Scientist: A proline juts from a loop beside a histidine at this site on our target, a blue (type 1) copper domain-containing protein from Rhodococcus.

The target sequence is MTPRGGGPAAFTLTVLLPIVLATTGCTEDPSTLTVHESIADATVQVAGTAYSPASVTIDAGQSVAWHFADRGVGHNVVGLGAASTLLHSPMLGYGDYVQTFDEPGTYLYYCTLHPQMKGAVVVR

The starting design, a 75-residue minibinder, is MSKSSSKELYDWIDIPEQKKQFEKDIEEMREFFKKLGEELGGDAEVTEEDVKEIRKNFQKYLDYVEKIQEERKKS

Here is the predicted structure of the unmutated complex.
């Protein structure tokens, strides 16, 4: 009879940092990240009187593009509180508004024409 | 001037109805960001100062809409 019940007396807090990757930047599939050739690291669609997705999470130093596709209806991206110093787009019916976020934080925003339109950029 | 190029869309805006809807929109915004803040550890709050600014911008918008509607009626 081999008792197998080894209750793990103490799971090692072995932080399995997958030390992966930091390595050769180009090893995996760098072209996959560039396949879409986006003008930003994340994209938010502005259409149907809404931001989609309503919340996006990025890393500090990354950028977000709002793509305005609700033609004939102007919208903007205006930050709340401290976010207003960074997020203050013009009124747009089409095209893109792109912003880079260098500081971690939560940036709440809305459309001044349509307060029901609201969103957030979470920057880690 | 993007404002000038889209002025005929403003004819469809019902200002009294927009005012009624605005209060609902503010309440929904407060609830949306409150829920978001709870999930993020409290960093997503809509302050009373934020609401004041939103009301101010909304009033500016309504004033502009009314002005455009009057201009289009006269032309």
């Amino acid at each position: 009879m081999t008792p197998r019940g080894g209750g793990p007396a103490a799971f090692t807090l072995t932080v399995l940092l997958p030390i992966v990757l930091a390595t050769t930047g180009c090893t995996e599939d760098p072209s996959t990240l560039t396949v879409h050739e986006s003008i930003a690291d994340a994209t938010v669609q502005v259409a149907g009187t809404a931001y989609s997705p309503a919340s996006v999470t990025i890393d500090a130093g990354q950028s977000v593009a709002w793509h305005f596709a609700d033609r004939g209806v102007g919208h903007n991206v205006v930050g709340l509180g401290a976010a207003s110093t960074l997020l203050h787009s013009p009124m747009l019916g089409y095209g893109d508004y792109v912003q880079t976020f260098d500081e971690p934080g939560t940036y709440l925003y809305y459309c001044t024409l349509h307060p029901q339109m609201k969103g957030a950029v979470v920057v880690r | 001037m993007s404002k000038s190029s889209s002025k005929e869309l403003y004819d469809w805006i019902d200002i009294p109805e927009q005012k009624k809807q605005f209060e609902k929109d503010i309440e929904e915004m407060r609830e949306f960001f409150k829920k978001l803040g709870e999930e993020l550890g409290g960093d997503a709050e809509v302050t009373e100062e934020d609401v004041k600014e939103i009301r101010k911008n909304f009033q500016k918008y309504l004033d502009y809409v009314e002005k455009i509607q009057e201009e289009r009626k006269k032309s």

Colleague: The structures and binding changes for each variant are computed, not measured. The binder starts with its second and third helices against the target, and each step mutates the best design so far, the current lead.

Scientist: Does L40N make this a better binder?

Colleague: No, it is predicted to be worse. Leu40, in the binder's second helix, rests against target Val122, whereas asparagine only grazes Val122 and Arg124. A polar amide probably makes a poor partner for valine.

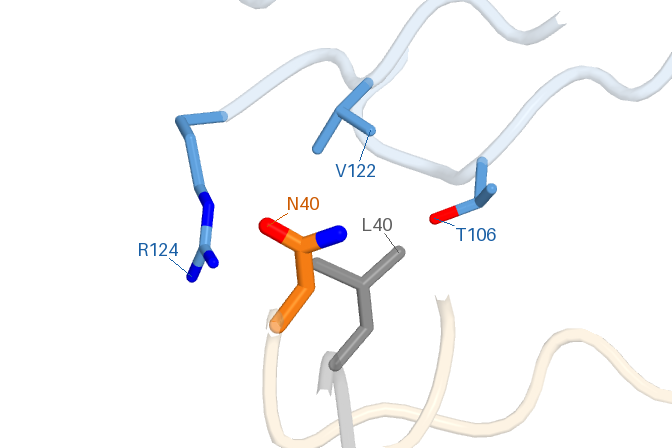
L40N near target Thr106, Val122 and Arg124, with the old side chain gray, the new one orange and target residues blue. These views use one predicted model apiece and draw its polar contacts as dashes; the text counts only contacts that most of the models share.

Scientist: Would dropping L36F from the panel mean missing a better binder?

Colleague: No, predicted binding declines sharply. Leu36, in the same helix, brushes target Ser55, Leu108 and Ala120, while phenylalanine sits more closely against Ser55 and Ala120. Those contacts don't explain the loss.

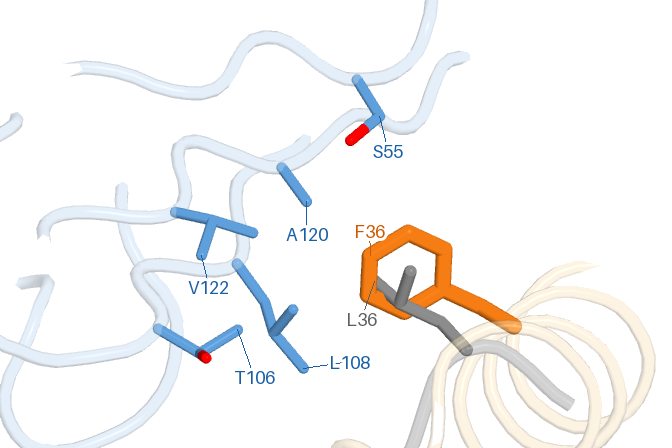
L36F with target Ser55, Thr106, Leu108, Ala120 and Val122.

Scientist: I'm deciding whether to order M29W. Does it bind better or worse?

Colleague: Far worse, by prediction. The binder's Met29, in the second helix, lies against target Tyr110 and Lys118. With tryptophan, no reliable binding arrangement emerges. The rigid rings may not fit where a flexible chain does.

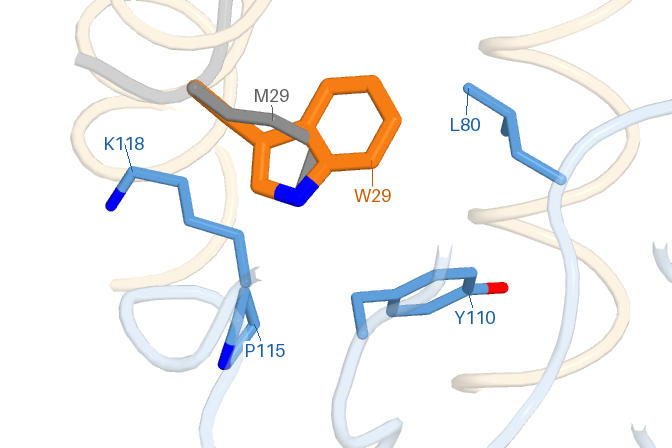
M29W with target Leu80, Tyr110, Pro115 and Lys118.

Scientist: Is D25V likely to gain or lose affinity?

Colleague: It is expected to lose affinity. Aspartate and valine at this second-helix position both touch target Pro115 and Gln116, but the binder shifts. Valine's branched, nonpolar shape may suit this partly polar spot less well.

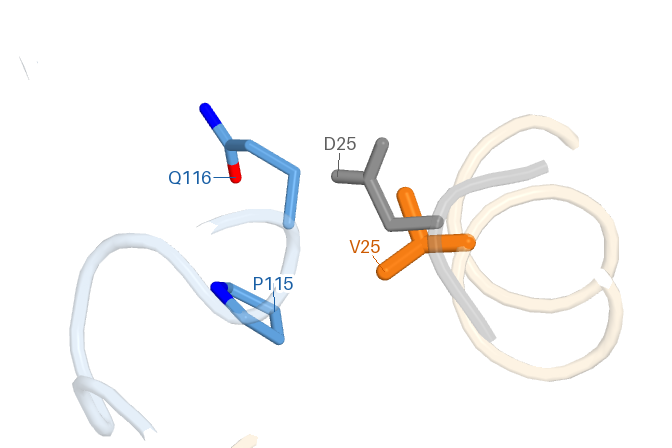
D25V with target Pro115 and Gln116.

Scientist: Would the binder bind better or worse after N57S?

Colleague: Much worse, as modelled. Asn57, in the binder's third helix, hydrogen-bonds to target Tyr110 and touches Thr112. Serine keeps neither contact, probably because it is too short.

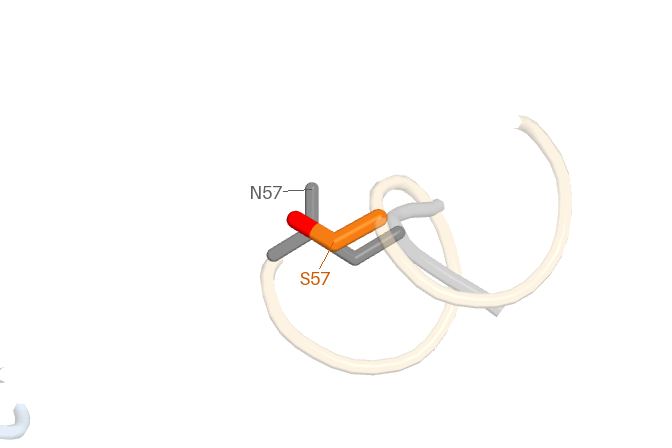
N57S, with the old binder laid onto the new pose and no target residue close enough to draw.

Scientist: What's the binding verdict on Y61D?

Colleague: Favorable: predicted binding is stronger, so this becomes the current lead. Tyr61, in the binder's third helix, leans on target Leu113. Aspartate keeps that contact and adds a hydrogen bond to target Thr112. The binder's first helix also engages: Leu9 meets target Gly74, with a hydrogen bond between their backbones, and Tyr10 meets target Met91. Either the local change or this wider interface could contribute.

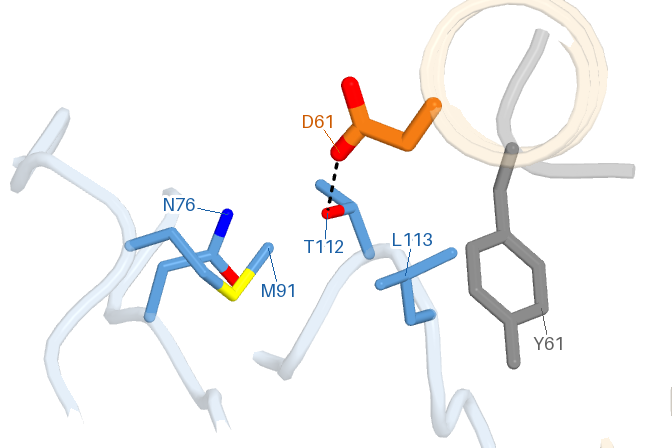
Y61D with target Asn76, Met91, Thr112 and Leu113.

Scientist: Does F22W improve on that lead?

Colleague: No, its predicted binding is weaker. The binder's Phe22, in the second helix, sits against target Pro115, and tryptophan loses steady contact. Aromatic rings often pair well with proline, but size seems to matter here.

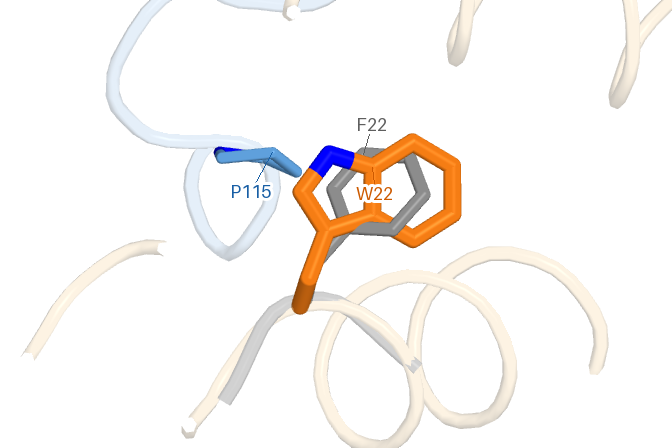
F22W with target Pro115.

Scientist: If I drop M29S, am I missing a better binder?

Colleague: No, computed binding falls steeply. In the current lead, Met29 spans target Tyr110, Pro115 and Lys118. Serine hydrogen-bonds to the Pro115 backbone and still touches Lys118, but loses Tyr110. Binder Phe33, Phe58 and Leu62 also lose contacts. One hydrogen bond apparently cannot replace that packing.

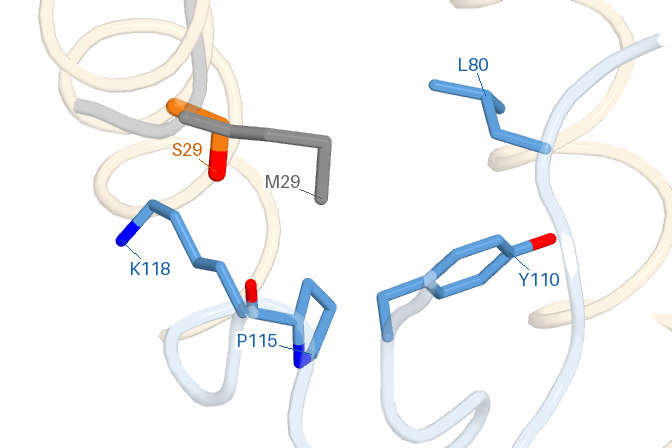
M29S with target Leu80, Tyr110, Pro115 and Lys118.

Scientist: Before I order F33Y, is it better or worse than the current lead?

Colleague: Neither, it is predicted to be about the same, so Phe33 stays. Both rings reach from the second helix to target Leu80, Leu108, Lys118 and Gly119. Tyrosine adds hydrogen bonds to the target backbone at Tyr109 and Gly119, while binder Asp50 loses target Leu80. The cost of taking a hydroxyl out of water may offset the new bonds.

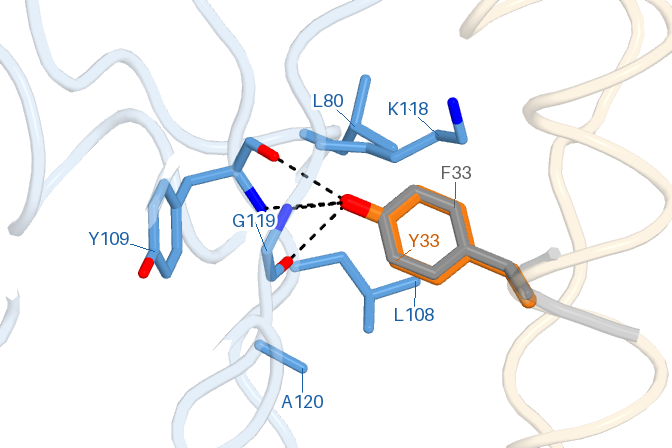
F33Y with target Leu80, Leu108, Tyr109, Lys118, Gly119 and Ala120.

Scientist: Assess whether Y10R gains or loses affinity.

Colleague: Likely neither; predicted affinity holds and the lead stays. Tyr10, in the binder's first helix, touches target Met91 and Leu113. Arginine finds no lasting partner, and binder Leu9 releases target Gly74, suggesting that these contacts are dispensable.

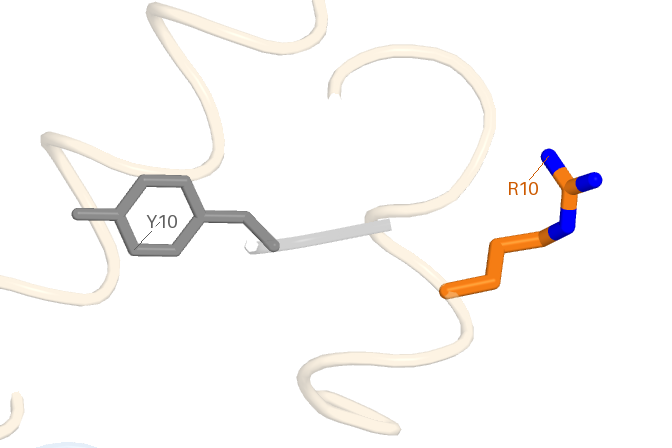
Y10R, with the old binder laid onto the new pose and no target residue close enough to draw.

Scientist: Would binding be better or worse after L62G?

Colleague: Far worse, in the prediction. The binder's Leu62, in the third helix, meets target Leu113. Glycine loses that contact, and the first helix loses contacts with target Gly74 and Met91, although binder Ile54 gains target Pro115. Besides removing a hydrophobic side chain, glycine may loosen the helix.

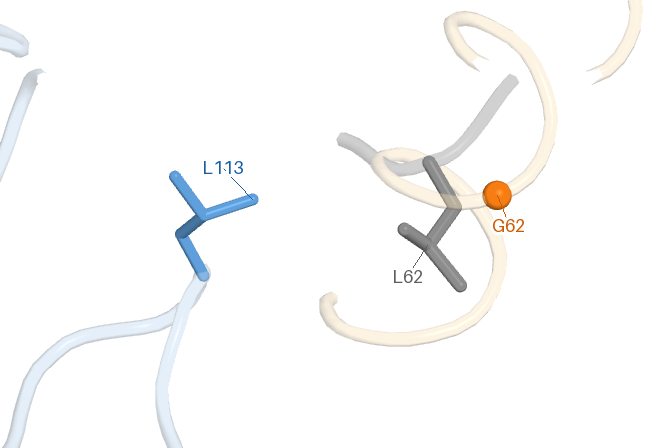
L62G with target Leu113.

Scientist: What's the verdict on D61M?

Colleague: Indifferent: no real change is predicted, so Asp61 stays. Methionine gives up the hydrogen bond to target Thr112, keeps Leu113 and adds Met91, while binder Trp12 and Leu62 lose contacts. The earlier gain may therefore owe more to removing tyrosine's ring than to that hydrogen bond.

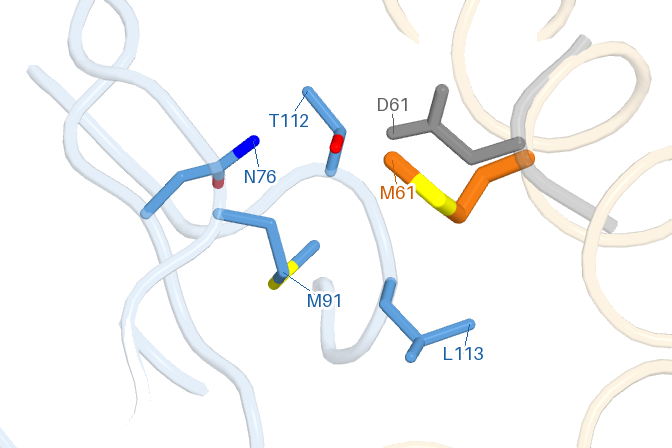
D61M with target Asn76, Met91, Thr112 and Leu113.

Scientist: Does L36F make a better binder when the lead carries Y61D?

Colleague: No, predicted binding is about the same, and Leu36 stays. Where leucine makes glancing contact, the ring settles against target Ser55, Thr106, Leu108, Ala120 and Val122. Binder Leu9 gains target Leu92, but binder Leu40 loses Val122, perhaps an even trade. The same mutation is very costly in the starting design, so background matters.

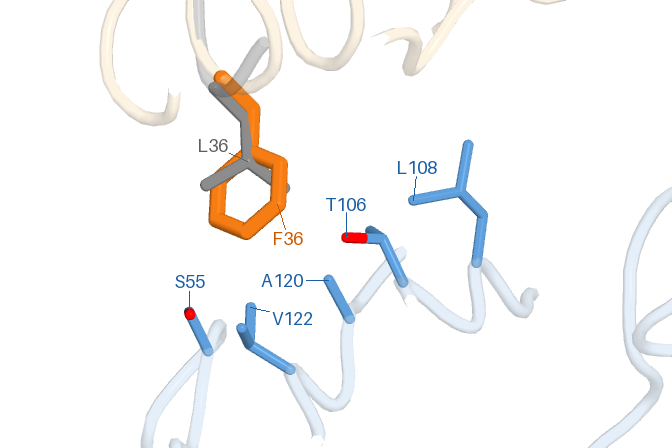
L36F with target Ser55, Thr106, Leu108, Ala120 and Val122.

Scientist: Would leaving out L9A mean missing a better binder?

Colleague: No, it is expected to bind about the same, so the lead stands. Alanine loses this first-helix leucine's packing against target Gly74 and Met91. It keeps the backbone hydrogen bond to Gly74, which needs no long side chain.

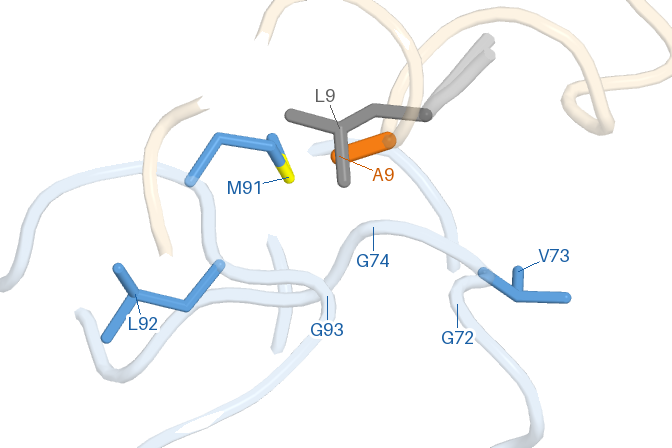
L9A with target Gly72, Val73, Gly74, Met91, Leu92 and Gly93.

Scientist: I'm considering ordering F32A. Better or worse?

Colleague: Much worse, by prediction. The binder's Phe32, in the second helix, covers target Ala54 and Lys118, while alanine reaches only Lys118. Binder Phe33 trades target Gly119 for Tyr110, binder Tyr10 loses target Leu113, and binder Asp50 loses its hydrogen bond to target Gly81. The ring probably helps seat the whole binder.

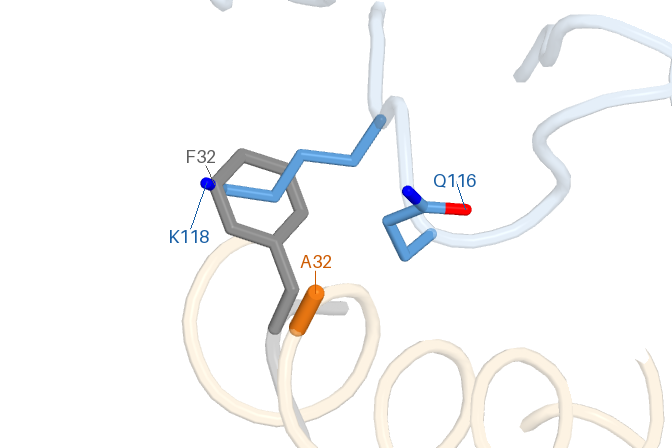
F32A with target Gln116 and Lys118, the old binder laid onto the new pose.

Scientist: Is M1Q likely to gain or lose affinity?

Colleague: It is predicted to gain, and becomes the current lead. Neither residue at the binder's N-terminus holds onto the target. Elsewhere, binder Leu9 gains target Leu92 and binder Gln18 gains target His114. Any effect seems indirect, and the contacts don't show how it arises.

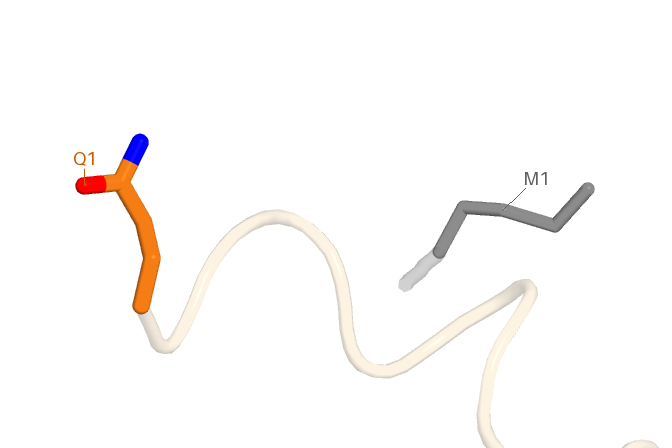
M1Q, with the old binder laid onto the new pose and no target residue close enough to draw.

Scientist: Would that lead bind better or worse after S5E?

Colleague: Neither, modelled binding is similar, so Ser5 stays. This first-helix position has no stable target contact with either residue, so the added charge probably has little to act on.

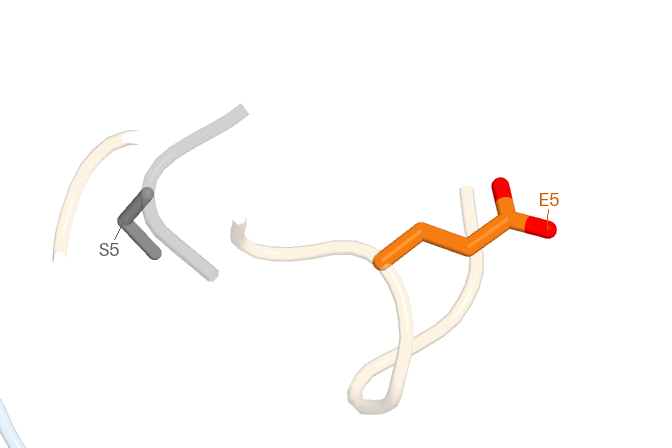
S5E, with the old binder laid onto the new pose and no target residue close enough to draw.

Scientist: What's the binding verdict on L36N?

Colleague: Unfavorable: much weaker predicted binding. Asparagine loses leucine's light touch on target Ser55, Leu108 and Ala120. Binder Phe32 loses target Ala54, though binder Leu40 gains target Ala120 and a backbone hydrogen bond to target Thr106. Leucine may support the surrounding hydrophobic packing in a way an amide cannot.

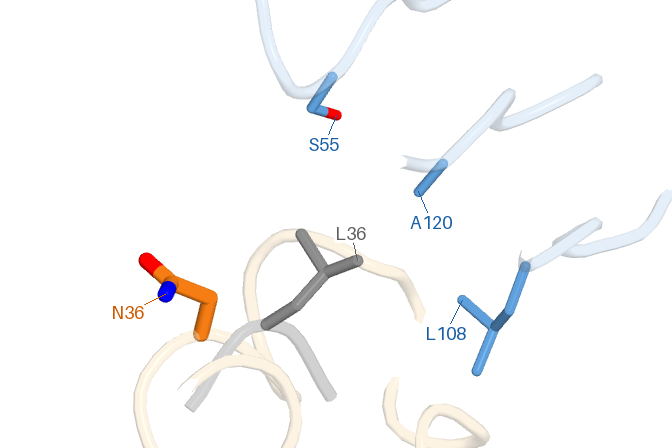
L36N with target Ser55, Leu108 and Ala120.

Scientist: Does M29I make this a better binder?

Colleague: No, a far worse one, as computed. Of methionine's target partners, Tyr110, Pro115 and Lys118, isoleucine keeps only Pro115. Binder Gln18 also loses target His114 and its hydrogen bond to Gln116. Together with tryptophan and serine, this suggests that the position needs a long, unbranched, nonpolar chain.

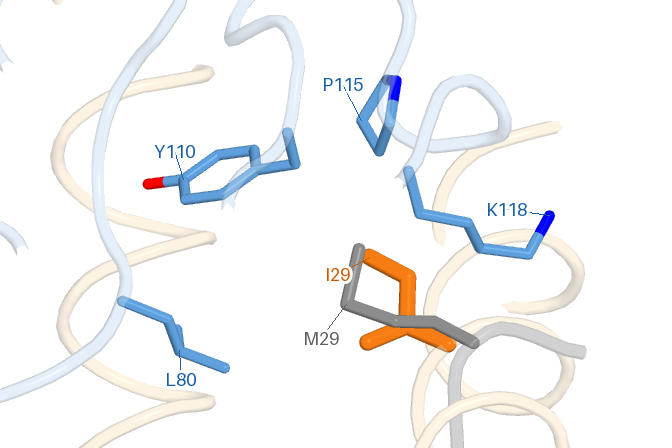
M29I with target Leu80, Tyr110, Pro115 and Lys118.

Scientist: Which design comes out best overall?

Colleague: The one carrying Y61D and M1Q. It is predicted to bind far better than the start, with a confidently modelled interface.

Its sequence is QSKSSSKELYDWIDIPEQKKQFEKDIEEMREFFKKLGEELGGDAEVTEEDVKEIRKNFQKDLDYVEKIQEERKKS

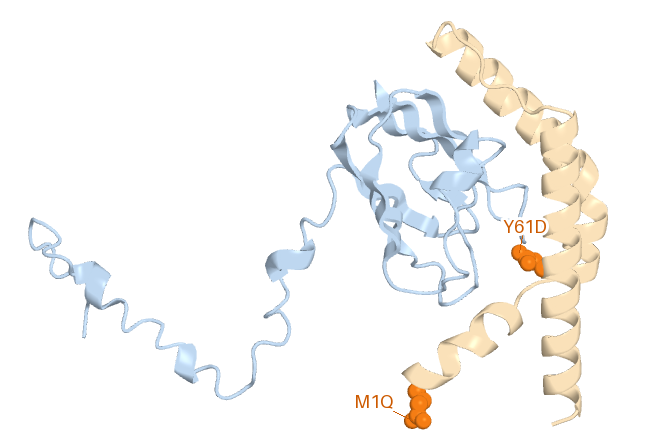
The final complex, with the target pale blue, the binder pale orange and the Y61D and M1Q side chains as orange spheres.

Scientist: So what does this target want from a binder?

Colleague: The predictions favor a closely fitted hydrophobic face on the binder's second helix: Phe22 on target Pro115, Met29 reaching target Tyr110 and Lys118, aromatic rings at 32 and 33 along that lysine, and nonpolar residues at 36 and 40 against the target's strands. Aspartate is preferred to valine at 25.

On the third helix, they favor Asn57 hydrogen-bonding to target Tyr110, Leu62 against target Leu113, and aspartate or methionine over tyrosine at 61. The first helix tolerates the mutations tried, and glutamine is favored at position 1 for unclear reasons.

They argue against enlarging Phe22, against bulky, short or branched replacements for Met29, against asparagine at 36 or 40, and against trimming 32, 57 or 62. Preserving the fit appears to matter more here than adding hydrogen bonds.